User: What surface of the target does this antibody Fv cover? The target is an Activator of Hsp90 ATPase homologue 1/2-like C-terminal domain-containing protein from unclassified Gemmatimonadota.

Target sequence: MSTRAESDVLVVRRLLPVPRQRVFAAWLDPESLARWMCPGQMTRATAEVDARVGGKFLIVMHHGDLSHEHRGEYLVIEPPSLLSFTWISAATDHQPTVVTVELQERGGGTELTLTHQRLPRARIGAHRSGWTDIVRKLEVELTASK

Starting Fv: VH: QVQLVQSGAEVKKPGSSVKVSCKASGGSVNDFAISWVRQAPGQGLEWMGWIRPLRGWINYAQKFQGRVIITADESSNTAYMELNSLKSEDTAVYYCAKGLRITSGGVTVNLYGIFDIWGQGTMVTVSS VL: DIVLTQTPLSLPVSLGDQASISCRSSQSLLYGIGNTYLHWYLQKPGQSPKLLIYKVSNRASGVPDRFSGSGSGTDFTLKISRVEAEDLGVYFCSQNLLTTPATFGAGTKLELK

A model of the two together, with the target as the first chain:
């Protein structure tokens, strides 16, 4: 019984060639979030962020006539190394899940570790693919020629 | 074009409460965040808190936590700020203000700490 | 809380002068991928504040191009290239770094001399 619960945790890692301070801030900046924190091709986005512990966020991404809401509440904000928030969307069956982002310094760059807990088991594969793509887009965002 | 019109001046005794209204026109109070900012006579500006009515989000400045209540009523298109346990140092002009909405690089965001439309202000005088 | 220190507190000018107002923050206002959350407001006598400049250098709608903002990190400047009578009043800088409460400078009074 307990070993099945452990398989419900998703982990994504990526090495980013930028300092932790820049990586951390991109997770809280509404202009940045709307550009990289959604999978797929979007036609327009809105972002609303209250970047404090207990504050909430909403990112609404539009693809044609469809809209996809991603919302949550910040649980931990410890710059530059630790961020945790709830994550609620149709892909979580509108239930609060928990994302934790840990940033470790690696030779002038950053090792990002994203842990996503409380995901429904059937949703883990799609979320692994989605988060892997999102973190790749984050690297593009942070490394775009100025 | 959004406009914000506030209720009239009030004179209050210490220990009482005041509730200031802020009626929106040219847009729905649900479409933006409303902040409350006060200015004591001859002094600077002090942020008190904001509400995002559509989302039910509220943020109070720590100094006013426990004394201030910010609400909104969609049916009257009006936001309210109530300040309890009034003291003489609460004598000020109280403003409501709308958060800025910007579009940059094809992305639209609402910024709650940048105030592009202000009400006319409501003088609240607290004296014994 | 982030403290904003404005200098000068009073700035006497003649119409047509250039004017320069300084705002210094107690900590860096640089956030994220180059966003700096420092803003400027003008409050004319008997009026509510009006947004002039947001995020250091972006003019708000309807603000004339004689107003410009600059700076980075902790040091910021508002410039008026040719002061007009309608520019007289009190100028406030403001910050809303995303993880801290919004705060305002004490103001700089631009007045005729």
């Amino acid at each position: 019984m307990s070993t099945r619960a452990e398989s419900d945790v998703l982990v994504v890692r990526r090495l980013l060639p930028v300092p932790r301070q820049r990586v951390f801030a991109a997770w809280l900046d509404p202009e940045s979030l709307a550009r990289w924190m959604c999978p797929g091709q979007m036609t327009r986005a809105t972002a609303e962020v209250d970047a404090r512990v207990g504050g909430k966020f909403l990112i609404v991404m539009h693809h044609g006539d469809l809209s996809h809401e991603h919302r949550g509440e910040y649980l931990v904000i410890e710059p530059p190394s630790l961020l945790s928030f709830t994550w609620i969307s149709a892909a979580t069956d509108h239930q609060p899940t928990v994302v934790t982002v840990e940033l470790q310094e690696r030779g002038g760059g950053t090792e990002l570790t994203l842990t996503h807990q409380r995901l429904p088991r059937a949703r883990i594969g799609a979320h692994r693919s989605g988060w892997t793509d999102i973190v790749r887009k984050l690297e593009v965002e942070l490394t775009a020629s100025k | 074009q959004v406009q914000l019109v506030q209720s009239g001046a009030e004179v209050k005794k210490p220990g009482s409460s005041v509730k200031v209204s802020c009626k929106a026109s040219g847009g729905s109070v649900n479409d933006f965040a409303i902040s409350w900012v006060r200015q004591a006579p001859g002094q600077g500006l002090e942020w008190m808190g904001w509400i995002r009515p559509l989302r039910g989000w509220i943020n109070y400045a720590q100094k006013f936590q426990g004394r201030v209540i910010i609400t909104a009523d969609e049916s009257s298109n009006t936001a309210y700020m109530e300040l309890n346990s009034l003291k003489s140092e609460d004598t000020a002009v109280y403003y409501c203000a709308k958060g800025l909405r910007i579009t940059s690089g094809g992305v639209t965001v609402n910024l709650y700490g940048i105030f592009d439309i202000w009400g006319q202000g409501t003088m609240v005088t607290v004296s014994s | 809380d982030i403290v904003l220190t404005q200098t000068p507190l009073s700035l006497p000018v003649s119409l047509g002068d250039q004017a320069s107002i300084s705002c210094r923050s107690s900590q860096s206002l640089l956030y994220g991928i180059g966003n700096t959350y420092l803003h400027w407001y003008l409050q004319k006598p008997g009026q509510s504040p009006k947004l002039l400049i947001y995020k250091v250098s972006n003019r708000a709608s309807g603000v004339p191009d004689r107003f410009s903002g600059s700076g980075s990190g902790t040091d910021f400047t508002l410039k008026i290239s040719r002061v007009e009578a309608e520019d007289l009043g009190v100028y406030f800088c403001s910050q809303n770094l995303l993880t801290t409460p919004a705060t305002f400078g004490a103001g700089t009074k631009l007045e005729l001399k």

Advisor: It covers a helical patch around L28, D29 and E31, reaches E141 and L142, and crosses neighbouring strands carrying E48, D50 and L58. All structures and binding outcomes here are computed, and none is measured. H: and L: mark the binder's heavy and light chains, each numbered sequentially, while target residues have no prefix. Each trial is compared with the parent sequence, the best design so far.

User: What does H:W57F/H:V107S do? The tryptophan rests on E48, K56, F57 and L58, and the valine on A34.

Advisor: It runs about level in silico, so the parent sequence stays. Phenylalanine keeps only K56 and F57, while serine hydrogen-bonds to the backbone of A34 and A45. The new bonds may offset the lost packing.

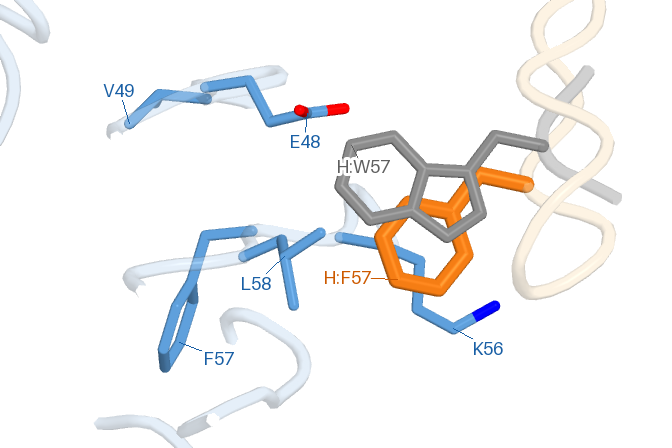
H:W57F is shown near E48, K56, F57 and L58, with the old side chain gray, the new one orange and target residues blue. Here and below, any dashes link polar atoms that lie close in one sampled model; a bond that most other predictions lack is treated as absent in the text.

User: How about L:N35Y/L:Y37F? Both original residues hydrogen-bond to D29, and L:N35 also to E31.

Advisor: The pair underperforms badly in silico and is dropped. The binder shifts: L:Y35 lies against A25, L28 and D29 and bonds to the L28 backbone, while L:F37 has no stable contact. Leaving the carboxylates without these hydrogen bonds probably costs more than the packing repays.

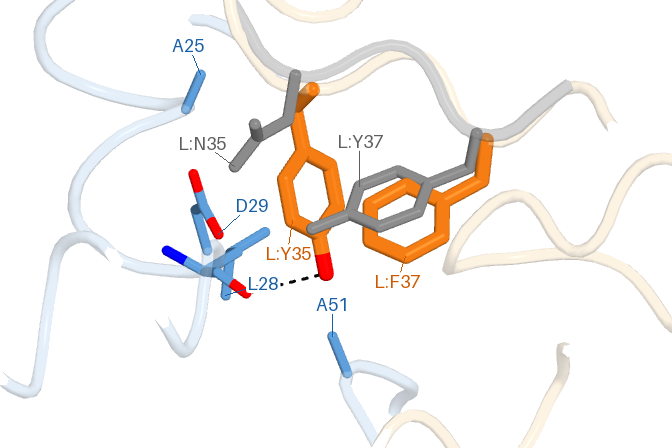
L:N35Y/L:Y37F is shown near A25, L28 and D29, with the old binder laid onto the new pose.

User: H:R52 forms a salt bridge with E48, and H:Y112 hydrogen-bonds to it. What happens with H:R52G/H:Y112L?

Advisor: It underperforms in silico and is set aside. Glycine hardly reaches E48, leucine offers only nonpolar contact with E48 and D50, and H:R55 loses its own bridge to E48. That acid likely needs polar partners once covered.

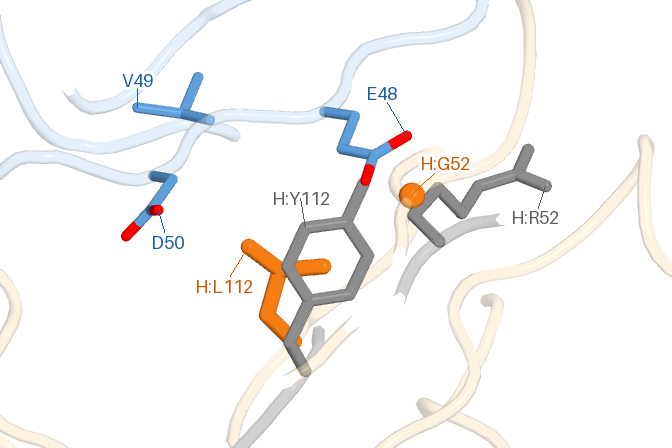
H:R52G/H:Y112L is shown beside E48, V49 and D50.

User: And H:W57V/H:S104R/L:L98Y? The tryptophan covers the strands, the serine grazes E31, and the leucine brushes L28, D29, P30 and A51.

Advisor: This variant heavily underperforms in silico and is discarded. No reliable binding arrangement emerges, so contacts cannot explain it. Valine may cover too little of the strands, but either larger residue could also crowd the interface.

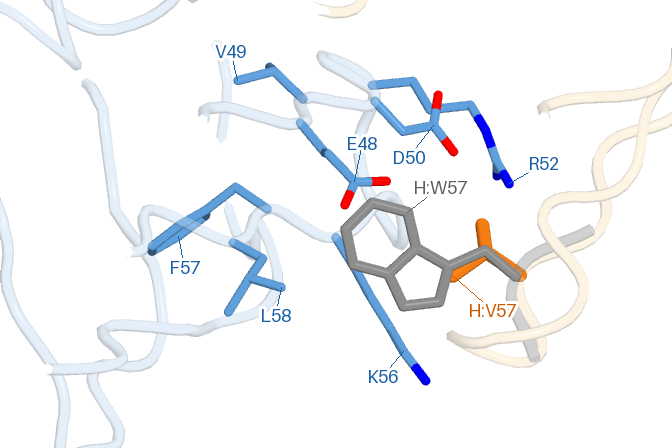
H:W57V is laid onto the earlier pose, near E48, K56, F57 and L58.

User: What of H:V109Y/H:L111Y/L:Y31F? H:V109 sits against P30 and E31, H:L111 skims P30, and L:Y31 touches L28.

Advisor: Together they outperform the parent sequence in silico, and all are carried forward. H:Y109 lies against E31, H:Y111 hydrogen-bonds to it, and L:F31 spreads over A25, L28 and D29. Nearby, L:I33 gains contact with A26 and a backbone bond to S32. A polar partner for E31 and closer packing on the helix plausibly help, though no substitution is tested alone.

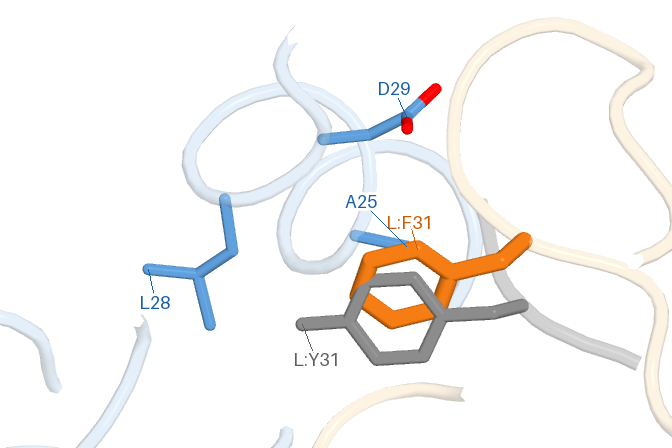
L:Y31F is shown against A25, L28 and D29.

User: With those tyrosines resting on and bonding to E31, how does H:Y109L/H:Y111K fare?

Advisor: In silico it underperforms by a wide margin, so the tyrosines stay. Lysine makes a salt bridge with E31, but leucine scarcely meets E31 or A34, and L:I33 loses A26, S32 and W36. Charge pairing apparently cannot make up for the lost packing.

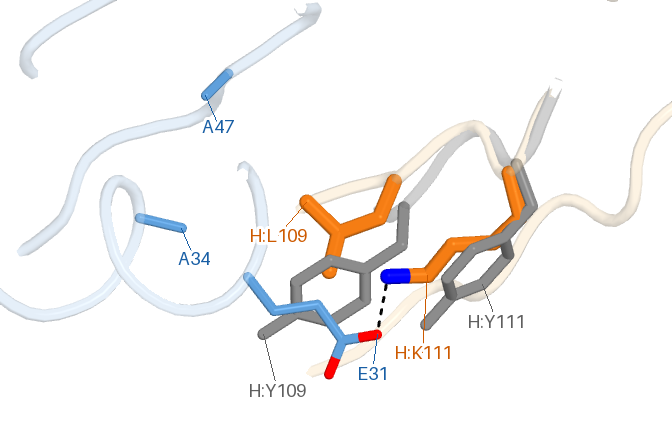
H:Y109L/H:Y111K is shown near E31, A34 and A47.

User: Consider L:I33N/L:L98P. The isoleucine contacts A26, S32, W36 and E141, and the leucine just brushes L28 and A51.

Advisor: This outperforms in silico and becomes the parent sequence. The binder repositions, L:N33 hydrogen-bonds to D29, and L:T99 gains a backbone bond with A51, while H:N59 and H:Y111 lose their bonds to D50 and E31. Proline has no lasting contact but might stiffen its loop. The contacts alone do not explain the gain.

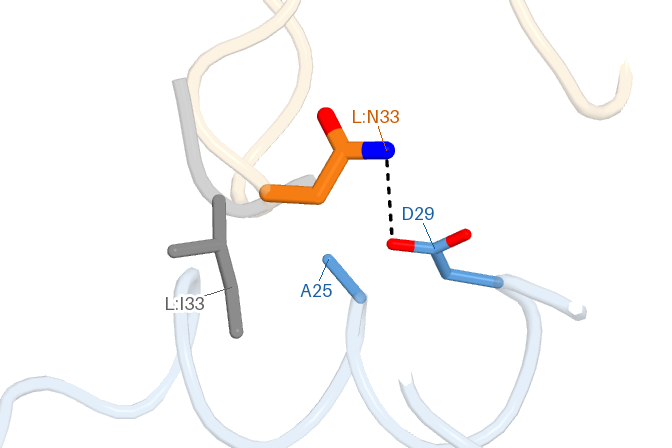
L:I33N is shown near A25 and D29, with the old binder laid onto the new pose.

User: What about H:W57F/H:Y109T, at the tryptophan on the strands and the tyrosine on E31?

Advisor: It sharply underperforms in silico and is not kept. Phenylalanine holds K56, F57 and L58 but loses E48, and threonine hardly reaches E31. Since H:W57F is tolerated in the first trial, suspicion falls on threonine, although the accompanying residues differ.

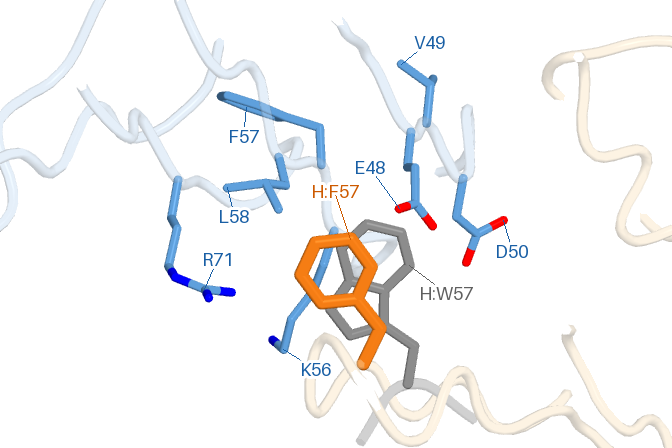
H:W57F is shown among E48, K56, F57 and L58.

User: And H:R52K/H:Y109N, changing the arginine paired with E48 and that same tyrosine on E31?

Advisor: The variant roughly ties in silico, leaving the parent sequence in place. Lysine preserves the salt bridge, and asparagine both touches and hydrogen-bonds to E31, though H:Y112 loses its bond to E48. Each replacement seems to do its predecessor's job.

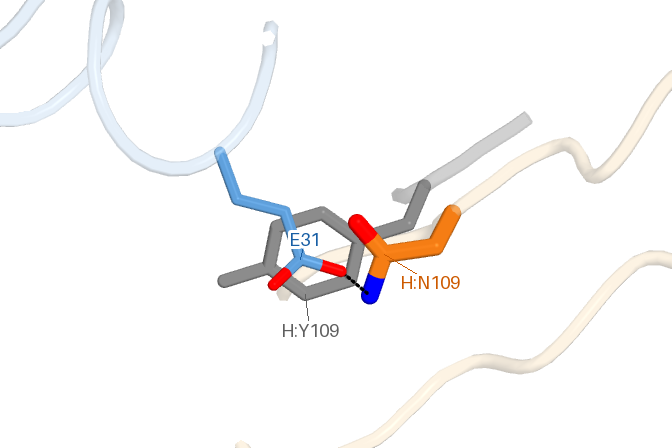
H:Y109N is shown beside E31.

User: H:Y112 hydrogen-bonds to E48, and L:N33 to D29. What comes of H:Y112F/L:N33D?

Advisor: It underperforms severely in silico, with no dependable pose, and is rejected. Phenylalanine lacks the bonding hydroxyl, and aspartate would put a negative charge beside D29. Repulsion is a plausible cause, since the previous trial tolerates losing the H:Y112 bond.

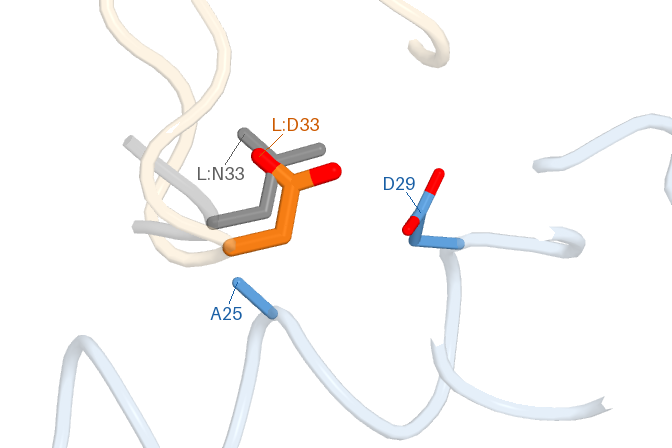
L:N33D is shown near A25 and D29.

User: How does H:R55K/H:Y109E do? The arginine bridges to E48 and touches L58, and the tyrosine lies on E31.

Advisor: The parent sequence stays, as this pair underperforms in silico. Lysine keeps the arginine's contacts, whereas glutamate brings its negative charge close to E31, the likelier source of the loss.

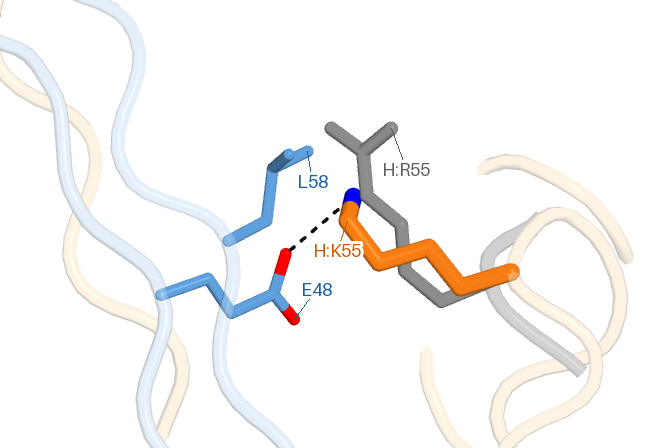
H:R55K is shown beside E48 and L58.

User: What about H:N59D/H:Y109N/L:G32R? H:N59 bonds to the target's R52, H:Y109 meets E31, and L:G32 grazes Q21, R22 and A25.

Advisor: The combination greatly underperforms in silico and is abandoned, with no trustworthy pose to inspect. H:Y109N is tolerated earlier, which points toward the others. Aspartate could repel nearby D50, and arginine may not fit where glycine does.

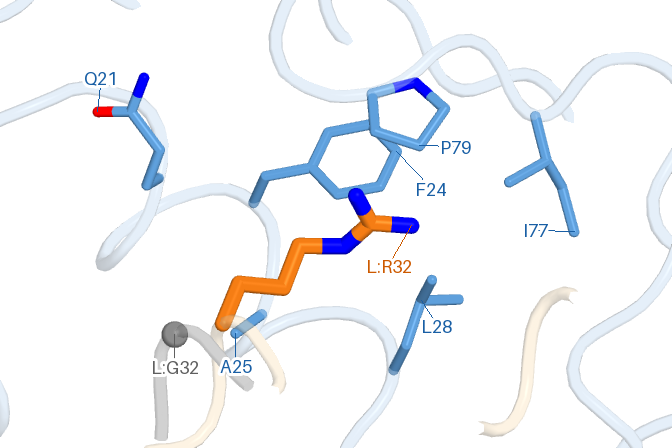
L:G32R is laid onto the earlier pose, near Q21, A25 and L28.

User: And L:N33I/L:T100Q? The asparagine bonds to D29, and the threonine has no consistent contact.

Advisor: It outperforms in silico, and both substitutions enter the parent sequence. The restored isoleucine nestles against A26, S32, R35, W36, E141 and L142, with backbone bonds to S32 and R35. The H:N59 bond to D50 and H:Y111 bond to E31 return. Filling this niche between helices probably helps, and suggests that the earlier gain owed more to proline than asparagine. Glutamine makes no stable contact, so its share is unclear.

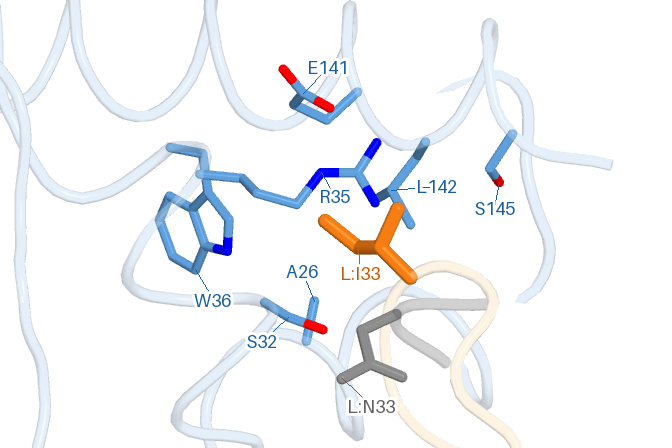
L:N33I is shown among A26, S32, R35, W36, E141 and L142, with the old binder laid onto the new pose.

User: H:Y111 now bonds to E31, and L:P98 rests on D29 and P30. What does H:Y111L/L:P98L give?

Advisor: These reversions underperform steeply in silico and are not adopted. H:L111 only grazes E31, L:L98 keeps D29 but loses P30, and L:I33 loses W36 and its backbone bonds. The original residues may together seat the loops less well on the helix.

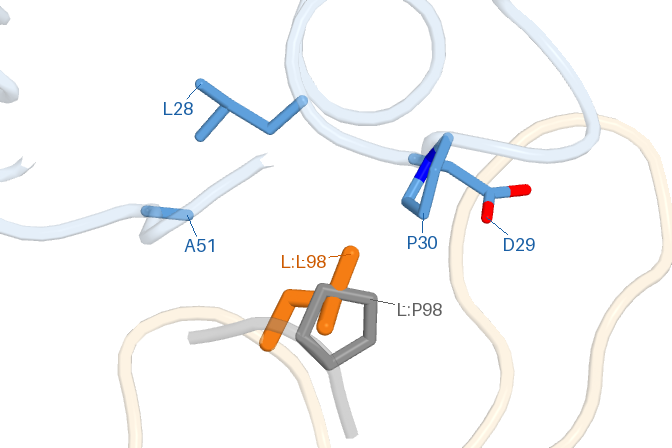
L:P98L is shown near L28, D29, P30 and A51.

User: What happens with H:R52K/H:I58D/H:N59Q? H:R52 pairs with E48, the H:I58 backbone bonds to the target's R52, and H:N59 touches that arginine while bonding to D50.

Advisor: In silico the set underperforms, so nothing is carried forward. The salt bridge and backbone bond survive, but glutamine loses D50. That loss or the added negative charge may be responsible, although an earlier trial improves despite losing the same bond.

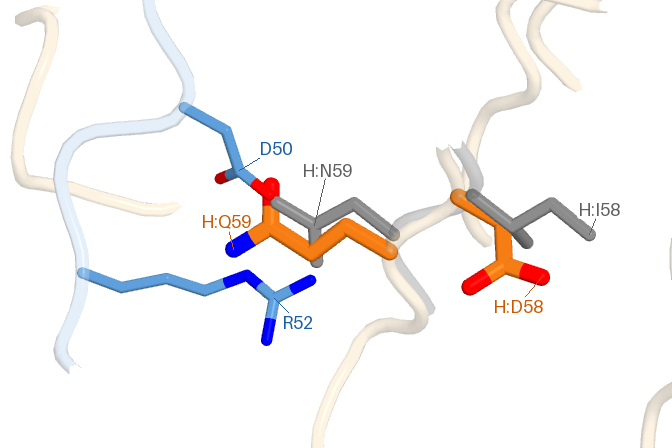
H:I58D/H:N59Q is shown beside the target's D50 and R52.

User: And H:I58P/L:G32S? The isoleucine makes that backbone bond, and the glycine lightly touches A25, A26, D29 and S32.

Advisor: It underperforms drastically in silico, yields no credible pose and is dropped. Proline lacks a backbone NH and could distort its strand, while serine could crowd the helix or disfavor a turn that glycine allows. Either might suffice.

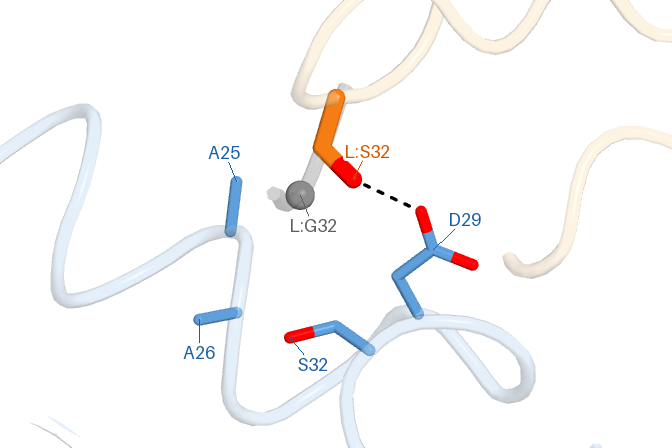
L:G32S is shown near A25, A26, D29 and S32.

User: Which design is best overall?

Advisor: The one carrying H:V109Y/H:L111Y/L:Y31F/L:L98P/L:T100Q, which far outperforms the starting Fv in silico and has a confidently predicted interface.

Its sequence: VH: QVQLVQSGAEVKKPGSSVKVSCKASGGSVNDFAISWVRQAPGQGLEWMGWIRPLRGWINYAQKFQGRVIITADESSNTAYMELNSLKSEDTAVYYCAKGLRITSGGVTYNYYGIFDIWGQGTMVTVSS VL: DIVLTQTPLSLPVSLGDQASISCRSSQSLLFGIGNTYLHWYLQKPGQSPKLLIYKVSNRASGVPDRFSGSGSGTDFTLKISRVEAEDLGVYFCSQNLPTQPATFGAGTKLELK

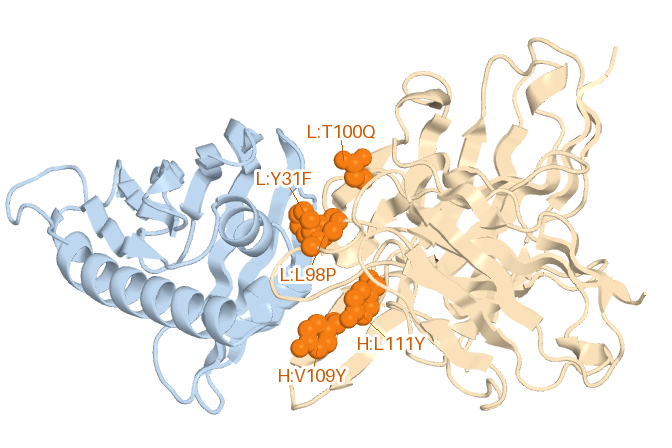
The whole final complex is shown with the target pale blue, the binder pale orange and side chains that differ from the start as orange spheres.

User: So what does this target want from a binder?

Advisor: The predictions favor polar partners for its acids, surrounded by close packing, though all the evidence comes from combined substitutions.

On the strands, E48 suits positive side chains at H:52 and H:55, supported by H:Y112. H:N59 bonds to D50, the H:I58 backbone meets the target's R52, and a large aromatic at H:57 covers K56, F57 and L58.

On the helical patch, D29 takes hydrogen bonds from L:N35 and L:Y37. E31 pairs with L:K55 and favors tyrosine at H:111, with tyrosine or perhaps asparagine at H:109. Nonpolar L:F31 covers A25 and L28, L:I33 fills the niche by W36 and L142, and L:P98 sits against P30.

The models argue against placing acids near D29, E31 or D50, stripping the polar partners from D29 or E48, and losing contact with E31. Replacing L:G32 or putting proline at H:58 also looks risky, since every variant doing so lacks a reliable predicted pose.